Target, a CVNH domain-containing protein: MKAIKVAANAAVLGTCLVSISVGAQQVPRFNVEAHCEQVASISGDSSNMLYNSCIDIEQTAYSGLKGQWSSLPANIQNHCRDVASVTGPGSYSLLESCVDMEVSAGNNRSEFSFD

Starting binder, a 118-residue nanobody (VHH): EVKLVESGGGLVQPGGSLRLSCAASGFTGVFDIMGWYRQTPGKQRDLVADITVYGRAYYGDSVKGRFTISRDNTKNTVYLQMNSLKPEDTAVYYCAALSLTVNLSIYWGQGTQVTVSS

Folding the sequences together gives this model.
Amino acid sequence: MKAIKVAANAAVLGTCLVSISVGAQQVPRFNVEAHCEQVASISGDSSNMLYNSCIDIEQTAYSGLKGQWSSLPANIQNHCRDVASVTGPGSYSLLESCVDMEVSAGNNRSEFSFD
Amino acid sequence: EVKLVESGGGLVQPGGSLRLSCAASGFTGVFDIMGWYRQTPGKQRDLVADITVYGRAYYGDSVKGRFTISRDNTKNTVYLQMNSLKPEDTAVYYCAALSLTVNLSIYWGQGTQVTVSS
């Protein structure tokens, strides 16, 4: 069943339908600390400096995504959520990078030629 | 292929200065983190300093206040200004670049020798 916010029979409820597609309205929730623990150990022993650098990147990416996420086409949201979670915990830096590439590609569609 | 090339190492007297540079080529985009590690024979590489794509820098305790890391994202280049050098700073310094892509990847340069000796 589709989560829905249409108000046909619920307009008089004082709120839109509770069938809210959370993924379509809000940035996905990722376990950033688990991700940055993986990053911190990439070169051997865990590094607090690298962990903090990772958190800084993730926090900045998350903050940027909060402002634009709900205005993105659903296909971009779904595709990039899958891309950003492929490593397990998910990464907002990867989510933002995917979103930027997909939006840019949509604005700059290529054409094929047999010339 | 991604290639990191360090330069700027050498021999310097205690109290002197050196500036290391590392240019990355063969990568589409901007690395999320660039940094410098150092290694002496028989020991693990230690993270000396790193800097995020947004310009925030982090330093190891032994170099804080003496070293300054910076980067130029348009050139995919990271720099390490090393001042007030001490004999214990003698090591091979490796440039590192980290991408938070699908395959969490770290790329290494070949290393440049820094020797602080009278």
């Amino acid at each position: 069943m589709k989560a829905i916010k249409v108000a046909a029979n619920a307009a008089v409820l004082g709120t839109c339908l509770v069938s809210i597609s959370v993924g379509a309205q809000q940035v996905p929730r990722f376990n950033v600390e688990a991700h940055c623990e993986q990053v911190a150990s990439i070169s051997g022993d865990s590094s607090n400096m690298l962990y903090n650098s990772c958190i800084d990147i993730e926090q900045t990416a998350y903050s940027g995504l909060k402002g634009q996420w709900s205005s993105l086409p659903a296909n971009i949201q779904n595709h990039c959520r899958d891309v950003a979670s492929v490593t397990g915990p998910g990464s907002y830096s990867l989510l933002e990078s995917c979103v930027d590439m997909e939006v840019s590609a949509g604005n700059n569609r290529s054409e094929f030629s047999f010339d | 292929e991604v290639k990191l090339v360090e330069s700027g190492g050498g021999l310097v007297q205690p109290g002197g200065s050196l500036r290391l540079s590392c240019a990355a080529s063969g990568f589409t985009g901007v690395f999320d983190i660039m940094g410098w590690y150092r290694q002496t024979p028989g020991k693990q590489r230690d993270l000396v300093a790193d800097i995020t794509v947004y310009g925030r820098a982090y330093y190891g305790d032994s170099v804080k206040g003496r070293f300054t890391i910076s980067r130029d994202n348009t050139k995919n280049t990271v720099y390490l200004q090393m001042n007030s050098l001490k004999p214990e700073d003698t090591a091979v310094y490796y440039c590192a670049a980290l991408s938070l892509t699908v395959n969490l990847s770290i790329y290494w340069g070949q290393g440049t020798q820094v020797t602080v000796s009278s």

The site lay mostly on helices, running from target H35 to A61 and including a loop bearing I42 and S43, with further surface between target V86 and E96. At the start, the binder's CDR3 loop set aliphatic side chains against target V39, I42, I57 and V86. CDR2 covered target M49, N52, S53, D56, I57 and T60, while CDR1 reached target L50, S53, I57 and S93.

Residues are numbered sequentially along each chain, not by an antibody scheme. All structures and binding outcomes here came from computation, not from measurement.

## Candidate 1: D50Q

Binder D50, in CDR2, hydrogen-bonded to target S53. With glutamine in its place, affinity was estimated to be far lower than that of the starting design, which remained the running best. The variant could not be placed reliably on the target, so its contacts were unknown. The longer side chain, the lost charge or both may have been responsible.

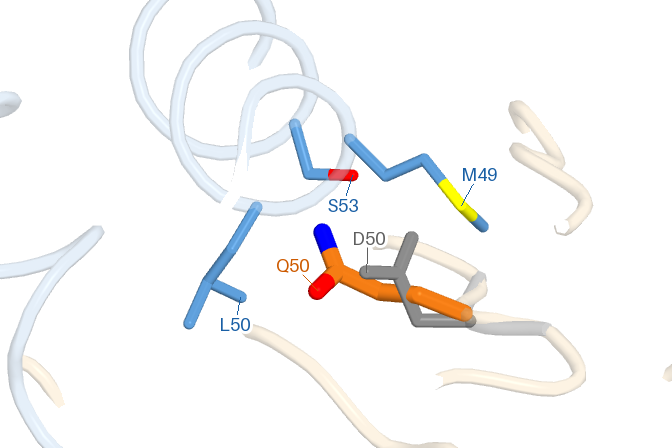
D50Q laid onto the earlier design's pose near target M49, L50 and S53, with the old side chain gray, the new one orange and target residues blue. Dashes in these pictures mark polar contacts in a single prediction; the text goes by what most predictions agree on, which may be fewer bonds.

## Candidate 2: L98I, L104D, I106L

Three CDR3 residues changed together. All had packed against target I42, and binder L104 also against target V39. This variant was predicted to bind better and became the running best.

Binder I98 kept target I42 and added L50, D104 traded hydrophobic packing for a hydrogen bond to target H35, and L106 lay against target I42 and S43. Wider packing and a new polar partner could both have helped, but this candidate alone could not apportion the gain.

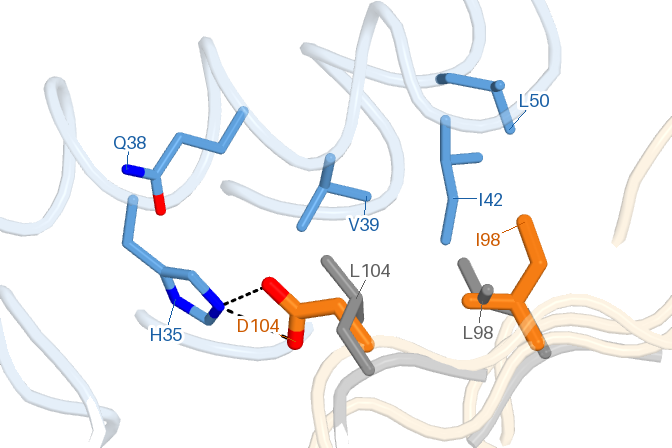
L104D and L98I with target H35, Q38, V39, I42 and L50.

## Candidate 3: L106I

Binder L106, resting on target I42 and S43, returned to isoleucine. The computed effect on binding was favorable, and the running best now differed from the start by L98I and L104D. I106 touched the same two target residues, so the contacts did not explain the gain.

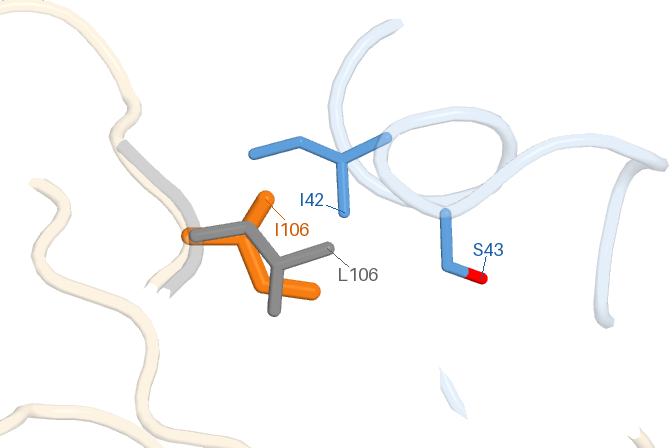
L106I beside target I42 and S43.

## Candidate 4: Y59M, I98M, L100N

Binder Y59, in CDR2, only grazed target M49. In CDR3, I98 packed against target I42 and L50, and L100 against target V39 and I57. The triple replacement was modelled to grip the target far less tightly and was dropped.

No dependable bound structure emerged. A polar asparagine between two hydrophobic target residues was a plausible cause, though either methionine could have contributed.

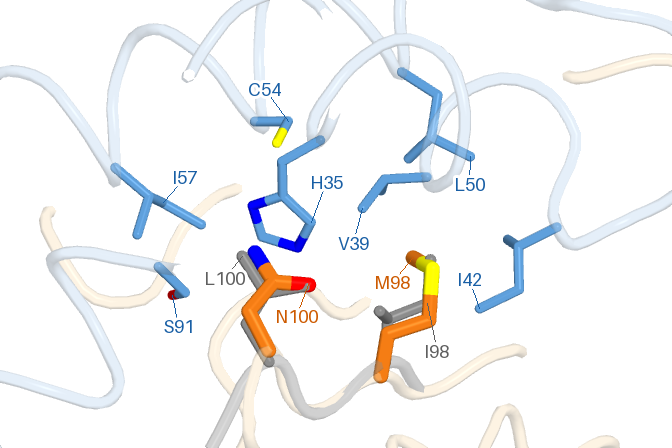
L100N and I98M overlaid on the earlier design's pose, among target H35, V39, I42, L50, C54 and I57.

## Candidate 5: D32L

Binder D32, in CDR1, formed a hydrogen bond with target S93. Predicted binding after D32L was far worse than that of the running best, which was kept. The variant's position on the target was uncertain. Leucine's side chain cannot hydrogen-bond, and it probably put nonpolar bulk where the serine needed a polar partner.

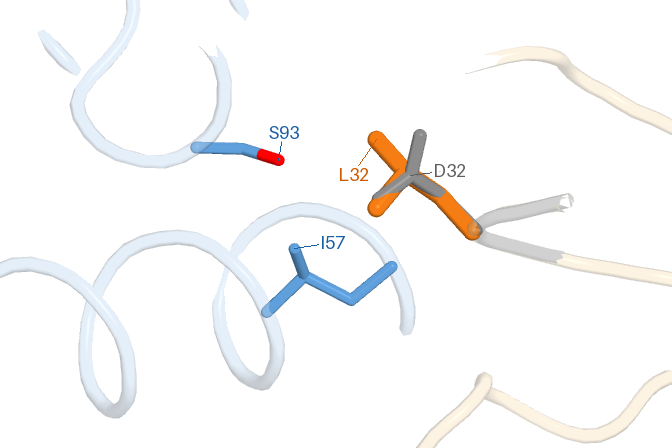
D32L laid onto the earlier design's pose, next to target I57 and S93.

## Candidate 6: I33V, R56Y, D104V

Binder I33, in CDR1, contacted target L50, S53 and I57, and binder R56, in CDR2, made a salt bridge with target D56. Binder D104 hydrogen-bonded to target H35 and by now also packed against H35 and V39. With all three replaced, computed affinity was compromised, and none was carried forward.

V33 retained only target L50, Y56 touched target D56 without a salt bridge, and V104 lay on target V39 and I42. Binder Y58 gained a hydrogen bond to target D56, but those from binder Y37 to target S43 and binder T52 to target D56 disappeared, as did binder I98's packing against target I42. The cost could not be assigned to any one replacement.

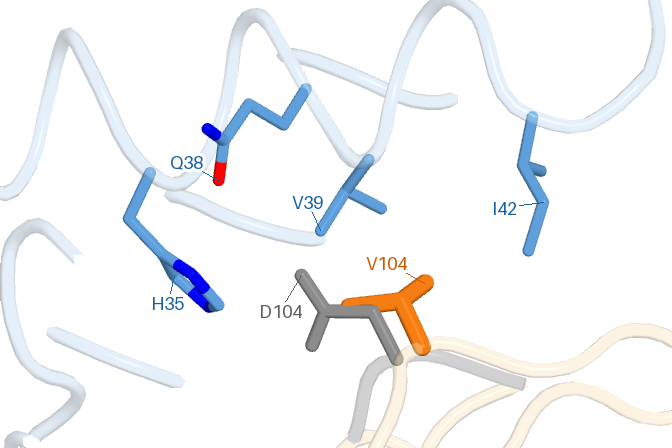
D104V with target H35, Q38, V39 and I42.

## Candidate 7: R56K, L100H

Binder R56 paired with target D56, and binder L100 sat against target V39 and I57. The variant's affinity was estimated to be far below that of the running best, which stood.

Its binding geometry was unresolved. Lysine keeps the charge but offers fewer hydrogen bonds than arginine, and histidine is more polar than leucine. As in candidate 4, polarity at binder position 100 was suspect but had not been isolated.

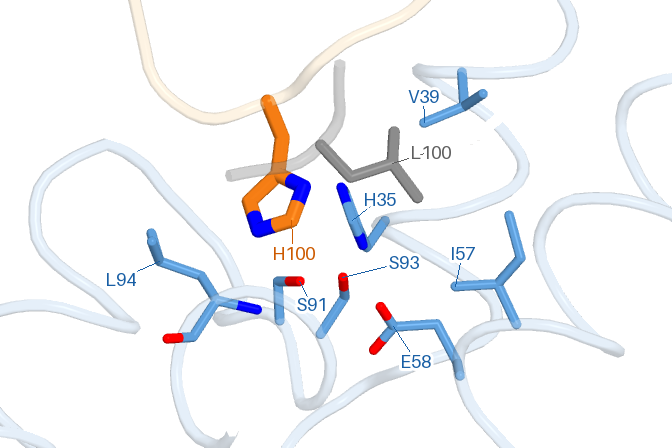
L100H overlaid on the earlier design's pose, with target H35, V39, I57, E58 and S93.

## Candidate 8: T101G

Binder T101, in CDR3, leaned on target L94. The glycine variant was expected to bind about as well, and the running best kept threonine. G101 only brushed target L94, and binder D104 lost its packing against target H35. Apparently neither contact contributed much.

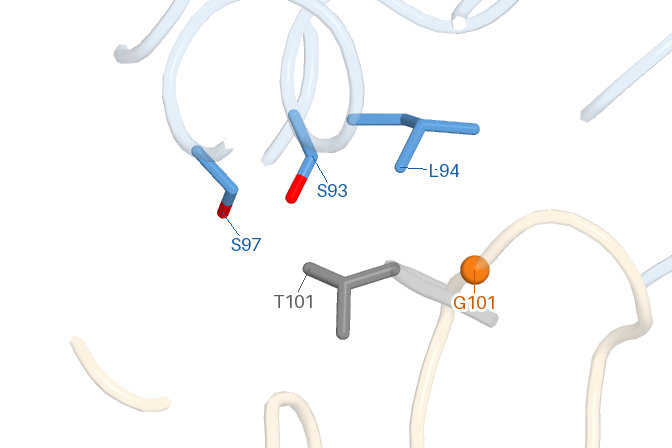
T101G near target S93, L94 and S97.

## Candidate 9: I98F

Phenylalanine replaced binder I98, which bridged target I42 and L50. The predicted effect on binding was strongly unfavorable, so isoleucine stayed. The modelled complex was too uncertain to read contacts from, but a rigid aromatic ring may have been too large for this space.

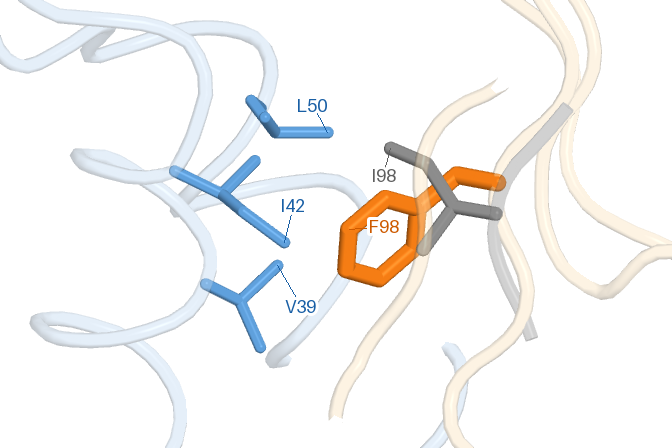
I98F with target V39, I42 and L50.

## Candidate 10: D104A

Binder D104 hydrogen-bonded to target H35 and rested against H35 and V39. The alanine form was modelled to hold the target far less tightly and was set aside. A104 made only glancing contact with target I42, and Y37 in the binder's framework lost its hydrogen bond to target S43. A methyl group was probably too short and nonpolar to stand in for the carboxylate.

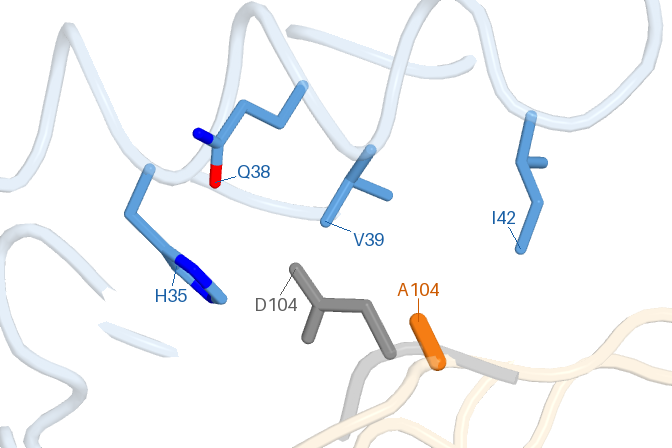
D104A beside target H35, Q38, V39 and I42.

## Candidate 11: D32A

Binder D32, the partner of target S93, was shortened to alanine. Computed binding was worse than that of the running best, and aspartate was retained. A32 lost the hydrogen bond and scarcely reached target I57, while binder D104 stopped packing against target H35. Together with D32L, this suggested that target S93 needed a polar partner.

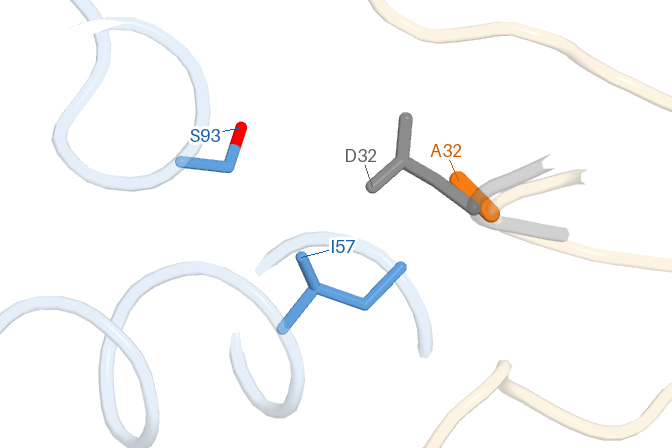
D32A with target I57 and S93.

## Candidate 12: D50N

Binder D50, hydrogen-bonded to target S53, became its neutral amide counterpart. Predicted affinity was severely compromised, leaving the running best unchanged.

N50 still bonded to target S53, although binder T52 lost its hydrogen bond to target D56. Since both amides had fared badly here, length alone was an unlikely explanation. The carboxylate itself seemed to matter, perhaps as a stronger hydrogen-bond acceptor.

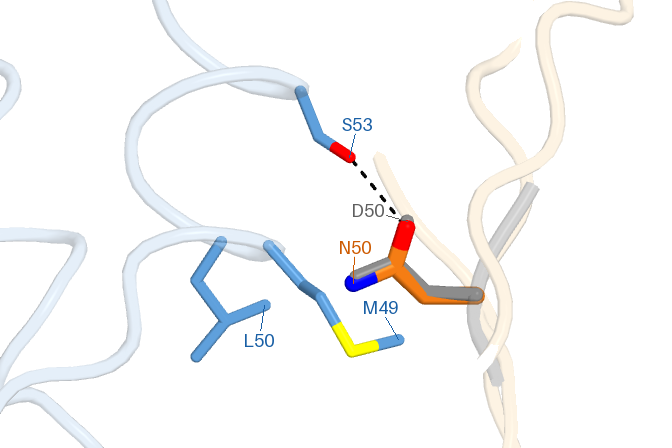
D50N near target M49, L50 and S53.

## Candidate 13: D104N

The same acid-to-amide replacement was made at binder D104, which engaged target H35 and V39. Affinity was estimated to be lower than that of the running best, so D104 remained. N104 only skimmed target H35, V39 and I42, and the bond from binder Y37 to target S43 was lost. With size nearly unchanged, the result pointed to a role for the negative charge beside the histidine.

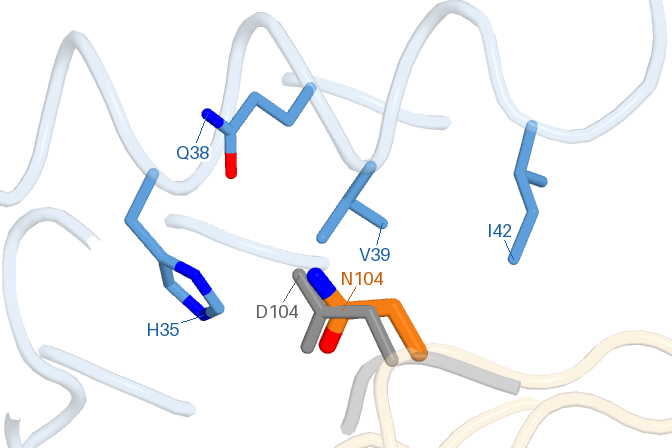
D104N with target H35, Q38, V39 and I42.

## Candidate 14: D104H

Histidine replaced binder D104 opposite target H35 and V39. This variant was predicted to bind far worse and was not kept. H104 both hydrogen-bonded to and packed against target H35, yet binder Y37 again lost its bond to target S43. A hydrogen bond alone was evidently insufficient, and aspartate's charge and compact shape probably counted too.

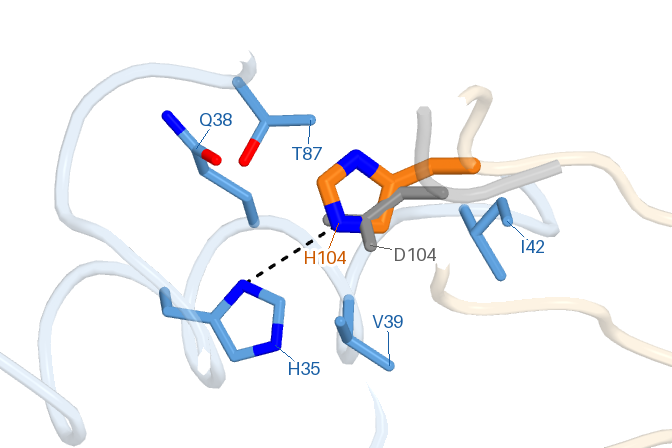
D104H among target H35, Q38, V39, I42 and T87.

## Candidate 15: I98L

Binder I98, in contact with target I42 and L50, reverted to the starting leucine. The computed effect was strongly unfavorable, and I98 was retained.

L98 reached only target I42. Binder Y37 lost its bond to target S43, Y58 its packing against target M49, and D104 its packing against target H35. Because the two side chains are isomers, branching was the likely difference, with isoleucine reaching target L50 and perhaps helping to seat the wider interface.

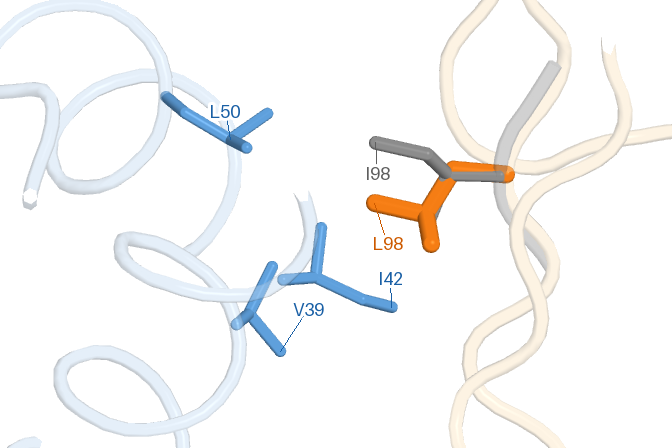
I98L beside target V39, I42 and L50.

## Candidate 16: L100F

Binder L100 lay against target V39 and I57. The phenylalanine form was modelled to grip the target more tightly and became the running best.

F100 kept both contacts and added target H35, C54 and S93. The ring probably filled a broad hollow that leucine had only partly occupied. That seemed to outweigh the loss of binder T52's bond to target D56, Y58's packing against target M49 and D104's against target H35.

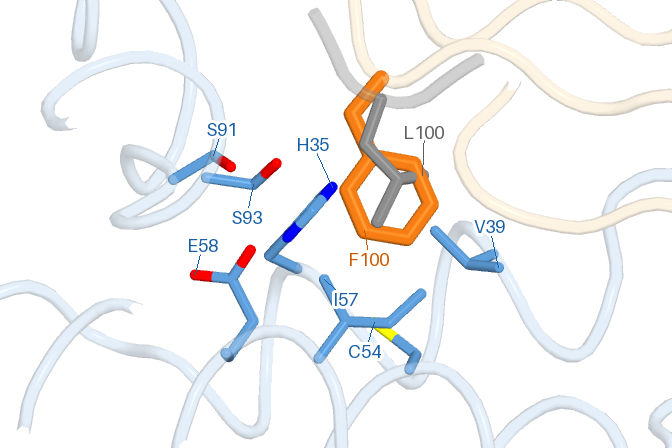
L100F with target H35, V39, C54, I57, E58, S91 and S93.

## Candidate 17: D32N, V102I

Binder D32 hydrogen-bonded to target S93, while V102, in CDR3, lightly touched target V86 and T87. Predicted binding after both replacements was better than that of the running best, and both were carried forward.

N32 preserved the bond to target S93, I102 remained marginal, and binder Y58 regained target M49. The contacts did not reveal which replacement helped, but binder position 32 appeared not to need a charge.

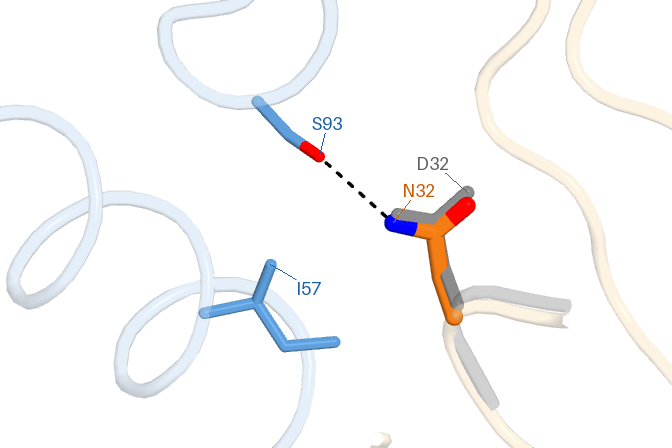
D32N next to target I57 and S93.

## Candidate 18: I106L

Binder I106, now packed against target I42 alone, became leucine again. Computed affinity was essentially unaltered, and the running best kept isoleucine. L106 added contact with target S43 to no apparent benefit. The preference for isoleucine in candidate 3 may therefore have depended on the surrounding sequence.

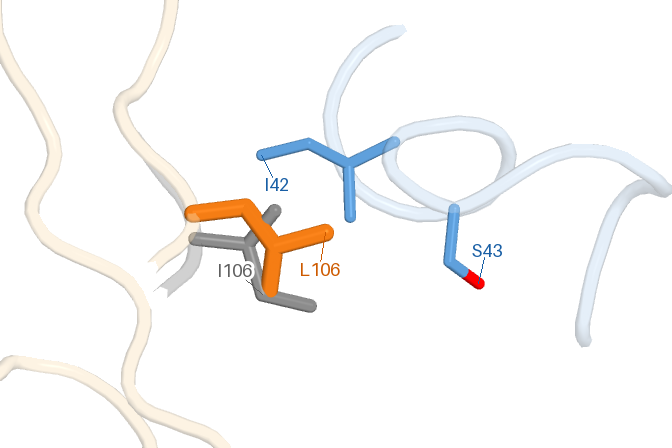
I106L with target I42 and S43.

## Candidate 19: Y58L

Binder Y58, in CDR2, lay across target M49, N52 and S53. The leucine variant's affinity was estimated to be close to that of the running best, which stayed in place. L58 kept target M49 and N52 but not S53, suggesting that neither the ring nor its hydroxyl was essential.

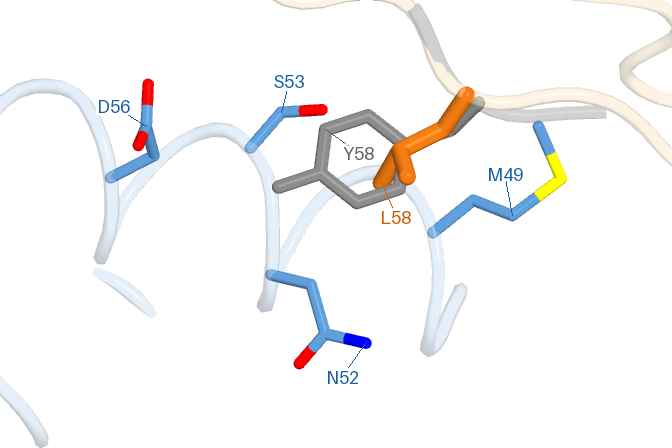
Y58L near target M49, N52, S53 and D56.

## The final design

The best design overall was candidate 17, carrying D32N, L98I, L100F, V102I and L104D. It was predicted to bind far better than the start, and its interface was modelled with confidence.

Final sequence: EVKLVESGGGLVQPGGSLRLSCAASGFTGVFNIMGWYRQTPGKQRDLVADITVYGRAYYGDSVKGRFTISRDNTKNTVYLQMNSLKPEDTAVYYCAAISFTINDSIYWGQGTQVTVSS

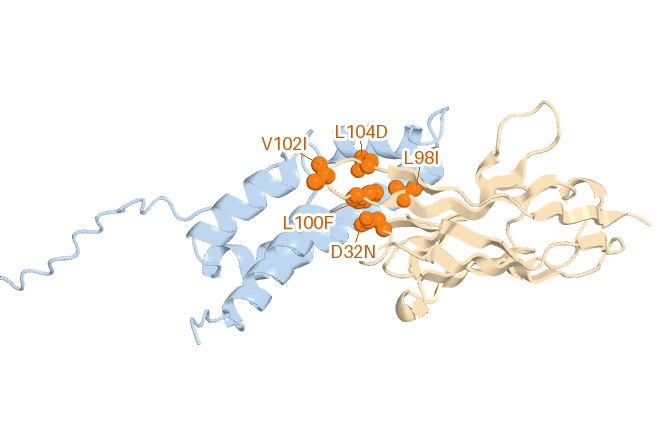
The whole final complex, with the target pale blue, the binder pale orange and side chains that differ from the start as orange spheres.

## What this target wants from a binder

The predictions favored closely fitted hydrophobic side chains in CDR3. Binder position 98 did best with isoleucine against target I42 and L50, where leucine and phenylalanine were both costly. Position 100 preferred phenylalanine to leucine, spanning target H35, V39, C54 and I57.

They also favored three polar anchors on the binder: aspartate at 50 for target S53, aspartate at 104 for target H35, and asparagine or aspartate at 32 for target S93. Around these, the final model held binder I33 against target L50, S53 and I57, binder R56 in a salt bridge with target D56, and binder Y37 hydrogen-bonded to target S43, though none of these three was varied alone. Binder positions 58, 101 and, in the final sequence, 106 tolerated the replacements tried.

The predictions argued against removing the carboxylate at binder position 50 or 104, even when a hydrogen bond survived, and against nonpolar side chains at 32. Polar residues at 100 also looked unfavorable, but they were only tried alongside other replacements.